The target is a bacterial DUF4325 domain-containing protein, or possibly one domain of it.

Target sequence: MHIRFSTLGKHLSTRRDGAVMREKIARGIEEKQWIELDFDGVEVISNSFADECFAKLMFDYDLPTVKSSTTFKNASPFIKAVIANSFKERLHTMHMA

Starting nanobody: QVQLVESGGGLVQAGGSLRLSCAASGFTLGDTNEHWYRQAPGKEREWVAAIFSSWDSTHYADSVKGRFTISRDNAKNTVYLQMNSLKPEDTAVYYCNVRRPSSSGLLESYWGQGTQVTVSA

Computed backbone of the complex, before any changes:
Amino acid sequence: MHIRFSTLGKHLSTRRDGAVMREKIARGIEEKQWIELDFDGVEVISNSFADECFAKLMFDYDLPTVKSSTTFKNASPFIKAVIANSFKERLHTMHMA
Amino acid sequence: QVQLVESGGGLVQAGGSLRLSCAASGFTLGDTNEHWYRQAPGKEREWVAAIFSSWDSTHYADSVKGRFTISRDNAKNTVYLQMNSLKPEDTAVYYCNVRRPSSSGLLESYWGQGTQVTVSA
């Protein structure tokens, strides 16, 4: 499975778009596919998009399962850092309850 | 032909150290994920550590955090597990596991045959 985030434009900013892409990733995990997360042509990812698309996968999958099924393509260190931080922030919220 | 060969196991006293190696052949380590598992006699196989290279991250089971370090040397096509402050409870056969895409795009898992680690009191 190859997911091209640039189909949403240069800026990944909305929770609606994040949720649509999360559903595609989740389907790939359920189908035991290798999932390429391609950020070629993407300049910016918002915290809201990162939480909705990536961090919310932890509601159904543990983090090692998500990481073992996925690989980054053309992701800048900034994009990777925003995504990594979204997991960290979500984990803090889950533990504070 | 994909092959994973573990080495570096042996007998060591508690508090000692070992470095396990997993040499890969038949493919190049790249967009792959590497894991170490272990199995003690009469117990279920348990996960120990993982390295997710595209994520720039490593993960460890709580029982080994701070004592074990997973790493990868792409030039040698080899994955390592550095085990420090070893305890008798670490005694097990240690297995290397690599996850990579098949030609059909499905996630496939490959296992080594294991290397014995024995930690004496």
């Amino acid at each position: 499975m190859h997911i091209r985030f640039s189909t949403l434009g240069k800026h990944l900013s909305t929770r609606r778009d994040g949720a649509v892409m999360r559903e595609k990733i989740a389907r790939g995990i359920e189908e035991k596919q290798w999932i390429e997360l391609d950020f070629d042509g993407v300049e910016v990812i918002s915290n809201s998009f990162a939480d909705e698309c990536f961090a919310k996968l932890m509601f159904d999958y543990d983090l090692p399962t998500v990481k073992s099924s996925t690989t980054f393509k053309n992701a800048s260190p900034f994009i990777k850092a925003v995504i990594a931080n979204s997991f960290k922030e979500r984990l803090h919220t889950m533990h504070m309850a | 032909q994909v092959q994973l060969v573990e080495s570096g196991g042996g007998l060591v006293q508690a508090g000692g150290s070992l470095r396990l190696s997993c040499a890969a052949s038949g493919f190049t380590l790249g967009d792959t994920n590497e894991h170490w598992y272990r199995q003690a006699p009469g117990k279920e196989r348990e996960w120990v550590a993982a390295i997710f290279s595209s994520w720039d991250s490593t993960h460890y089971a709580d029982s080994v955090k701070g004592r074990f370090t997973i790493s990868r040397d792409n030039a040698k096509n080899t994955v390592y597990l550095q085990m420090n402050s070893l305890k008798p409870e670490d005694t097990a056969v240690y297995y290397c596991n690599v996850r990579r895409p098949s030609s059909s795009g499905l996630l496939e898992s490959y296992w080594g045959q294991g290397t014995q680690v024995t930690v004496s009191a």

All structures and binding effects here are computed, and experiments would be needed to confirm them.

We begin with p.Pro101Leu in the nanobody's CDR3, numbering sequentially along each chain. The proline rests against target Trp34. The modelled interface deteriorates sharply, and no reliable binding pose emerges. Perhaps a branched, nonpolar side chain fits poorly beside the target's acidic Glu36.

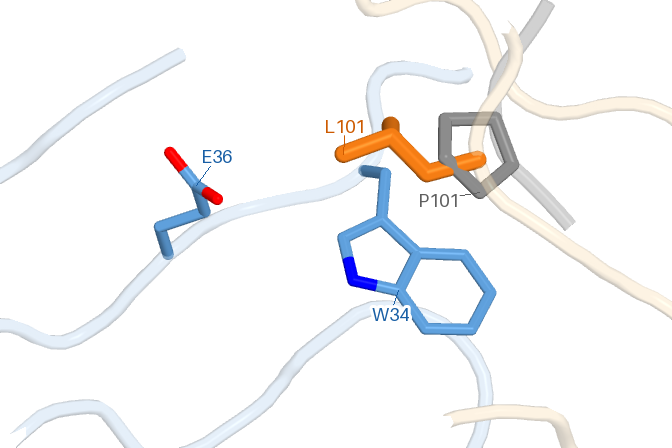
The p.Pro101Leu swap near target Trp34 and Glu36, with the old side chain gray, the new one orange and target residues blue. Throughout, dashed lines are the polar contacts of just the one model drawn; the text follows the consensus of the predictions, so the two can differ.

Round two tries p.Leu106Ala, where the CDR3 leucine only grazes target Glu31 through Trp34. Predicted binding is essentially unchanged, so the baseline stays. Alanine still brushes Lys32 through Trp34, suggesting that the larger side chain contributes little.

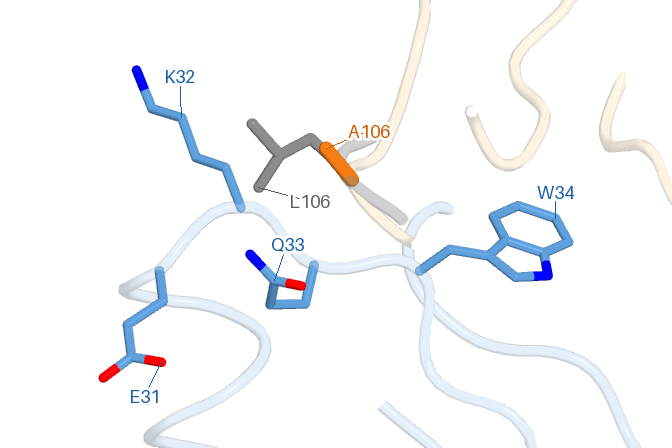
The p.Leu106Ala swap beside target Glu31, Lys32, Gln33 and Trp34.

Next comes p.Asn33Arg/p.Ser57Arg. In CDR1, Asn33 lies against target Trp34 and hydrogen-bonds to the backbone of Ser68; in CDR2, Ser57 hydrogen-bonds to target Lys67. The pair falls far behind in the prediction, with no credible pose. Crowding or charge repulsion near Lys67 could be responsible, but we cannot separate the swaps.

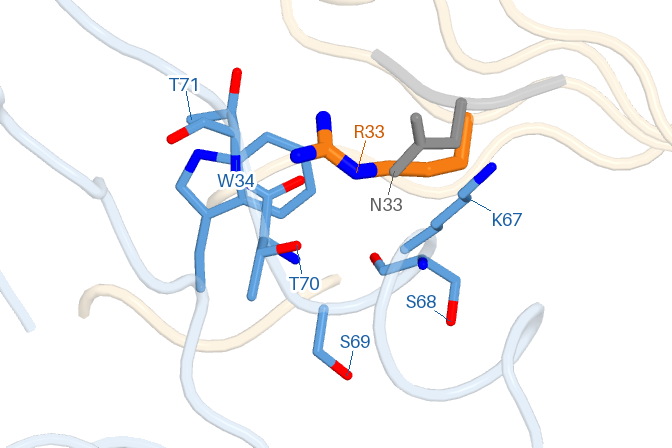
The p.Asn33Arg swap, overlaid on the earlier pose, with target Trp34 and Lys67 through Thr71.

With p.Pro101Lys, we return to the proline on target Trp34. This swap is expected to enhance affinity and becomes the baseline. Lysine keeps the tryptophan contact and adds a salt bridge to target Glu36. Its slender chain and charged tip plausibly suit an aromatic ring with an acid nearby better than leucine does.

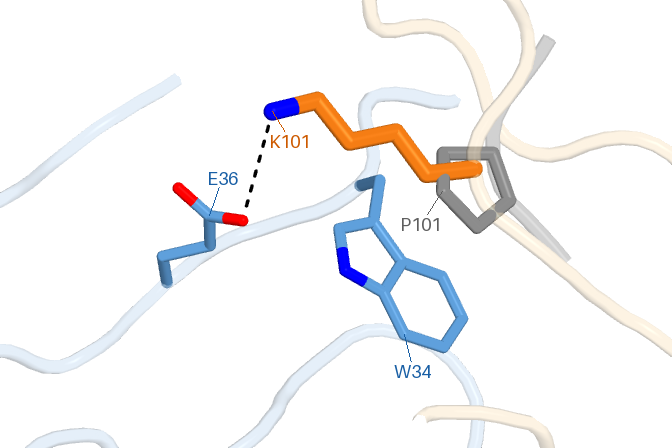
The p.Pro101Lys swap with target Trp34 and Glu36.

Now consider p.Asn33Trp, replacing the asparagine that bonds to the target backbone at Ser68. It underperforms badly in silico. Yet the tryptophan touches target Trp34, Ser68, Thr70 and Thr71, and bonds to the backbone of Lys67 and Thr70. Those contacts do not explain the loss, though the ring may be too bulky to sit comfortably.

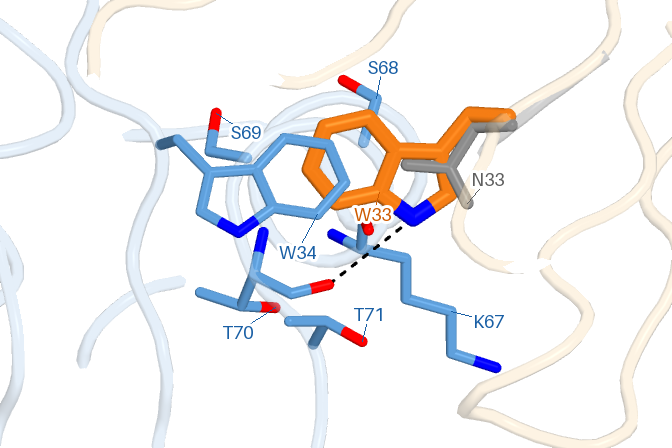
The p.Asn33Trp swap with target Trp34 and Lys67 through Thr71.

In CDR2, p.Phe52Gln replaces a ring that lies across target Pro64, Lys67 and Ser68. Predicted binding is reduced. Glutamine retains Lys67 and hydrogen-bonds to Ser68, but loses Pro64. The new polar contact apparently cannot replace the ring's broad packing against this helix.

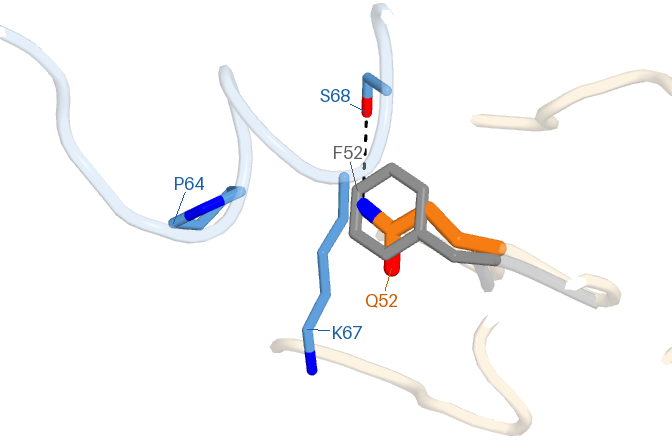
The p.Phe52Gln swap facing target Pro64, Lys67 and Ser68.

Round seven is p.Leu107Ala. This CDR3 leucine touches target Trp34 and forms a backbone-to-backbone hydrogen bond with Lys32. The modelled interface improves, and we carry alanine forward with Lys101. Both contacts survive, while binder Asn33 gains a bond to the target's Thr70 backbone and binder His35 gains one to Ser68. A smaller side chain may let the neighboring surfaces settle together.

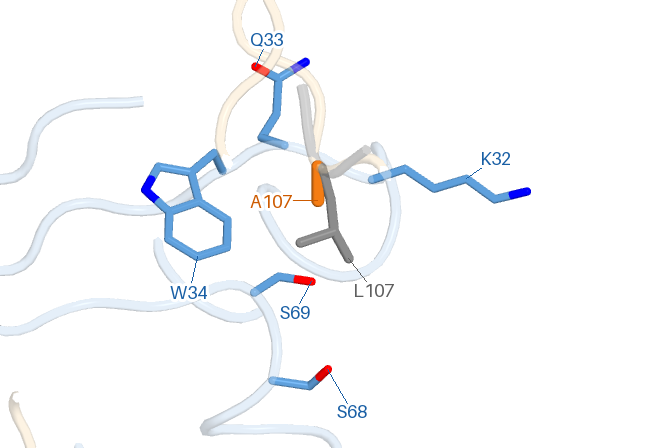
The p.Leu107Ala swap with target Lys32 through Trp34, Ser68 and Ser69.

Then we have p.Asp56Gly/p.Ala107Leu. Asp56 in CDR2 forms a salt bridge with target Lys80, while Ala107 contacts Lys32 and Trp34. The combination is expected to reduce affinity greatly. Glycine makes no lasting contact, and although leucine keeps alanine's partners, binder Asn33 loses its bonds to the target's Lys67 and Thr70 backbone. Leucine was already the less favored residue, and losing the charge pair probably adds to the cost.

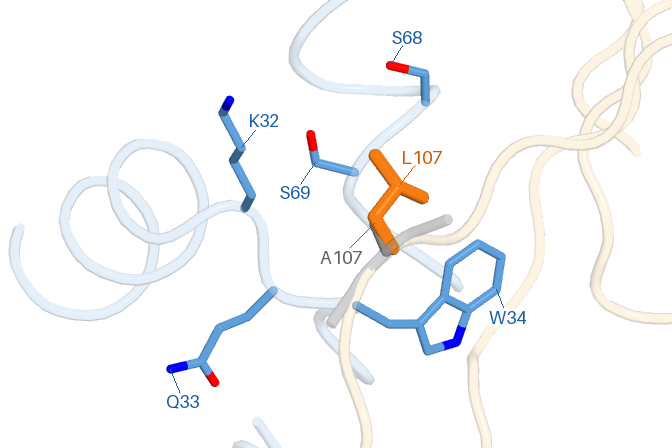
The p.Ala107Leu swap with target Lys32 through Trp34, Ser68 and Ser69.

With p.Phe52Ile, we revisit the ring covering target Pro64, Lys67 and Ser68. The variant comes out far behind in the prediction. Isoleucine misses Pro64, binder Asn33 loses its backbone bonds to Lys67 and Thr70, and binder His35 lets go of Ser68. Hydrophobicity alone seems insufficient; the ring's shape and reach likely matter.

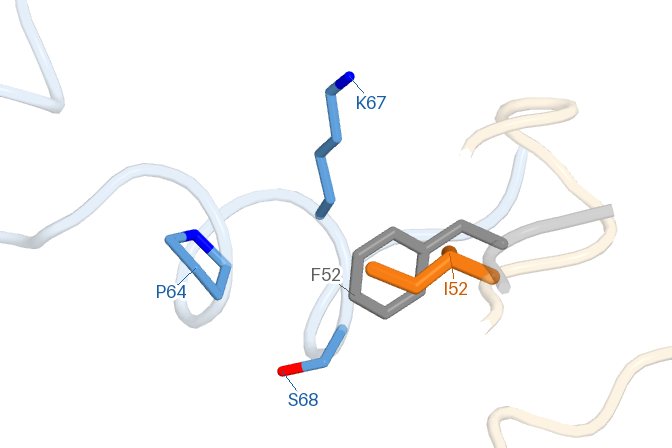
The p.Phe52Ile swap facing target Pro64, Lys67 and Ser68.

Round ten combines p.Asp31Tyr/p.Leu106Met. Asp31 in CDR1 forms a salt bridge with target Lys73, and Leu106 now rests on target Gln33. Predicted binding is much reduced. Tyrosine lies against Thr71 and Lys73 without the charge pairing, while methionine touches Lys32 and Gln33. Since position 106 tolerated alanine, the lost salt bridge is the likelier cause, but neither swap is tested alone.

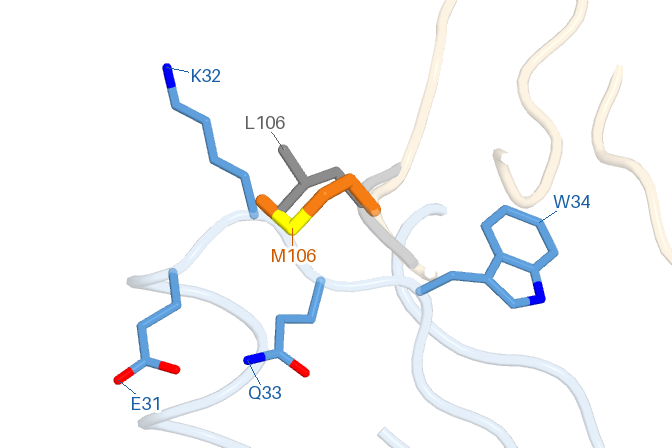
The p.Leu106Met swap beside target Glu31, Lys32, Gln33 and Trp34.

Next, p.Ala107Tyr replaces the alanine that meets target Trp34 and the Lys32 backbone. The modelled interface deteriorates severely. The pose shifts, tyrosine lands on target Asp60 and Tyr61, and binder Asn33 loses its bonds to the Lys67 and Thr70 backbone. The original site probably has too little room for the ring.

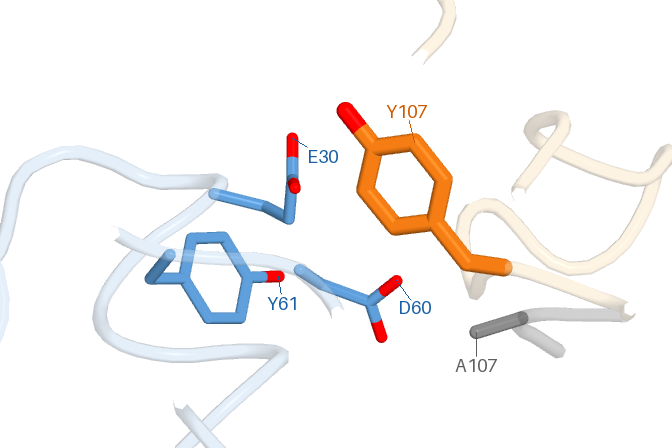
The p.Ala107Tyr swap, with the old binder overlaid on the new pose, near target Glu30, Asp60 and Tyr61.

The pair p.Phe52Ile/p.Ala107Ser changes both the ring on target Pro64, Lys67 and Ser68 and the alanine at Lys32 and Trp34. In silico, it underperforms by a wide margin. Isoleucine again misses Pro64, and serine keeps the backbone bond but loses Trp34. The isoleucine swap was costly by itself, so we learn little about serine.

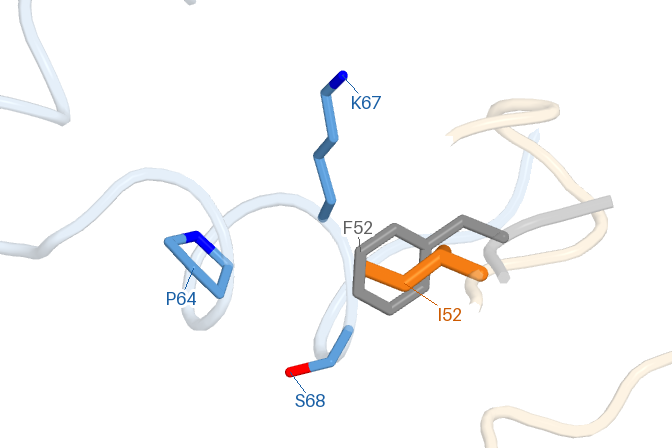
The p.Phe52Ile swap from this pair, with target Pro64, Lys67 and Ser68.

Now take p.Asn33Ile/p.Ser54Pro. Asn33 bonds to the target backbone at Lys67, Ser68 and Thr70. Ser54 in CDR2 nestles against target Thr71 and Phe72, hydrogen-bonding to both and, through its own backbone, to Lys80. Predicted binding drops steeply. Isoleucine merely touches Trp34 and Ser68, and proline only Thr71. Neither side chain can hydrogen-bond, which probably explains the result, though their shares are unknown.

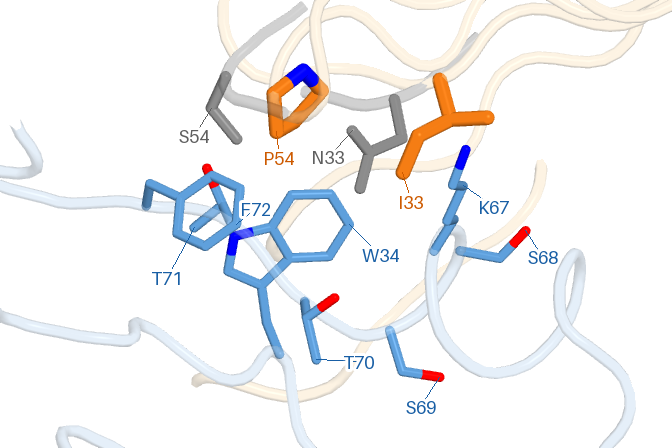
The p.Asn33Ile/p.Ser54Pro swaps with target Trp34 and Lys67 through Phe72.

Back in CDR3, we try p.Arg99Val/p.Arg100His. Arg99 lies against target Ser68 and hydrogen-bonds to it and Ser69, whereas Arg100 just skims Trp34. The pair comes out ahead in the prediction and joins the baseline. Valine packs against Trp34, histidine remains peripheral, and binder Ala107 gains contact with target Ser69. Compact packing, or less positive charge facing a lysine-rich surface, may outweigh the lost bonds, but neither swap can take sole credit.

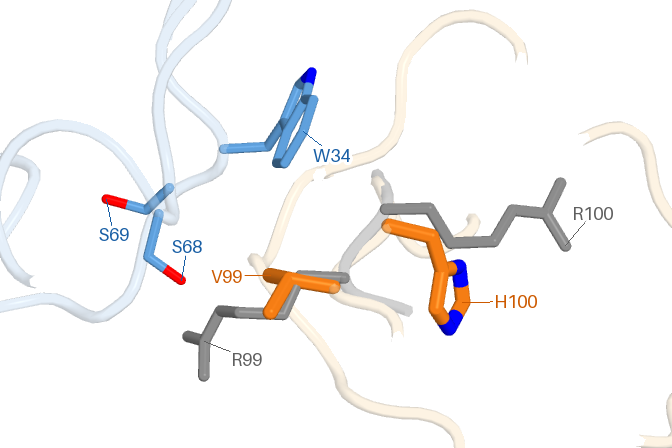
The p.Arg99Val/p.Arg100His swaps with target Trp34, Ser68 and Ser69.

Round fifteen, p.Ser54Trp, replaces the serine bonded to target Thr71, Phe72 and Lys80. A large reduction in affinity is expected, and the model finds no dependable pose. Tryptophan presumably cannot fit where a small hydroxyl approaches the target strand so closely.

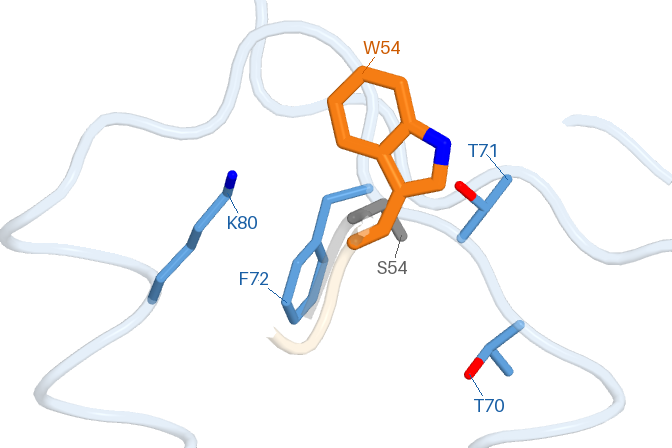
The p.Ser54Trp swap with target Thr70, Thr71, Phe72 and Lys80.

With p.Lys101Arg, we exchange the lysine that lies on target Trp34 and pairs with Glu36. Predicted binding holds about level, and lysine stays. Arginine keeps Trp34 but shows no salt bridge. That bridge may therefore be dispensable, with a long, positively charged side chain serving well enough.

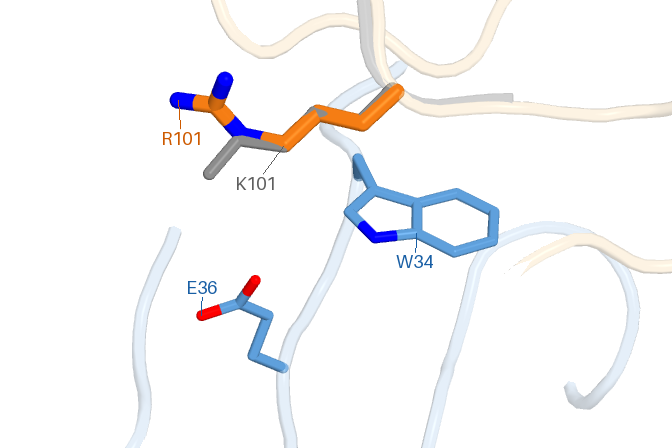
The p.Lys101Arg swap with target Trp34 and Glu36.

The best design overall carries p.Arg99Val/p.Arg100His/p.Pro101Lys/p.Leu107Ala. It far outperforms the starting nanobody in silico, with a confidently modelled interface.

Final sequence: QVQLVESGGGLVQAGGSLRLSCAASGFTLGDTNEHWYRQAPGKEREWVAAIFSSWDSTHYADSVKGRFTISRDNAKNTVYLQMNSLKPEDTAVYYCNVVHKSSSGLAESYWGQGTQVTVSA

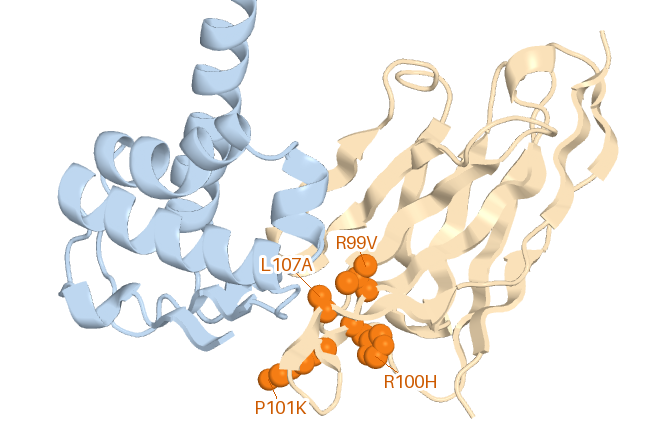
The final complex, with the target pale blue, the binder pale orange and the changed side chains as orange spheres.

So what does this target want? The predictions favor small polar side chains at binder positions 33 and 54, with asparagine and serine bonding along the target's Lys67 to Phe72 stretch, and an aromatic ring at 52 reaching target Pro64. They also support keeping binder Asp31 and Asp56 opposite target Lys73 and Lys80, although these were changed only in pairs. Binder Trp55, lying against target Leu37, Lys67, Phe72 and Phe87, and His59, on the nearby helix, look important but were never varied.

Around target Trp34, the predictions favor lysine or arginine at binder position 101, alanine at 107, and valine at 99 together with histidine at 100, while 106 tolerates trimming. They argue against bulk at 33, 54 and 107, leucine at 101, and giving up the ring at 52.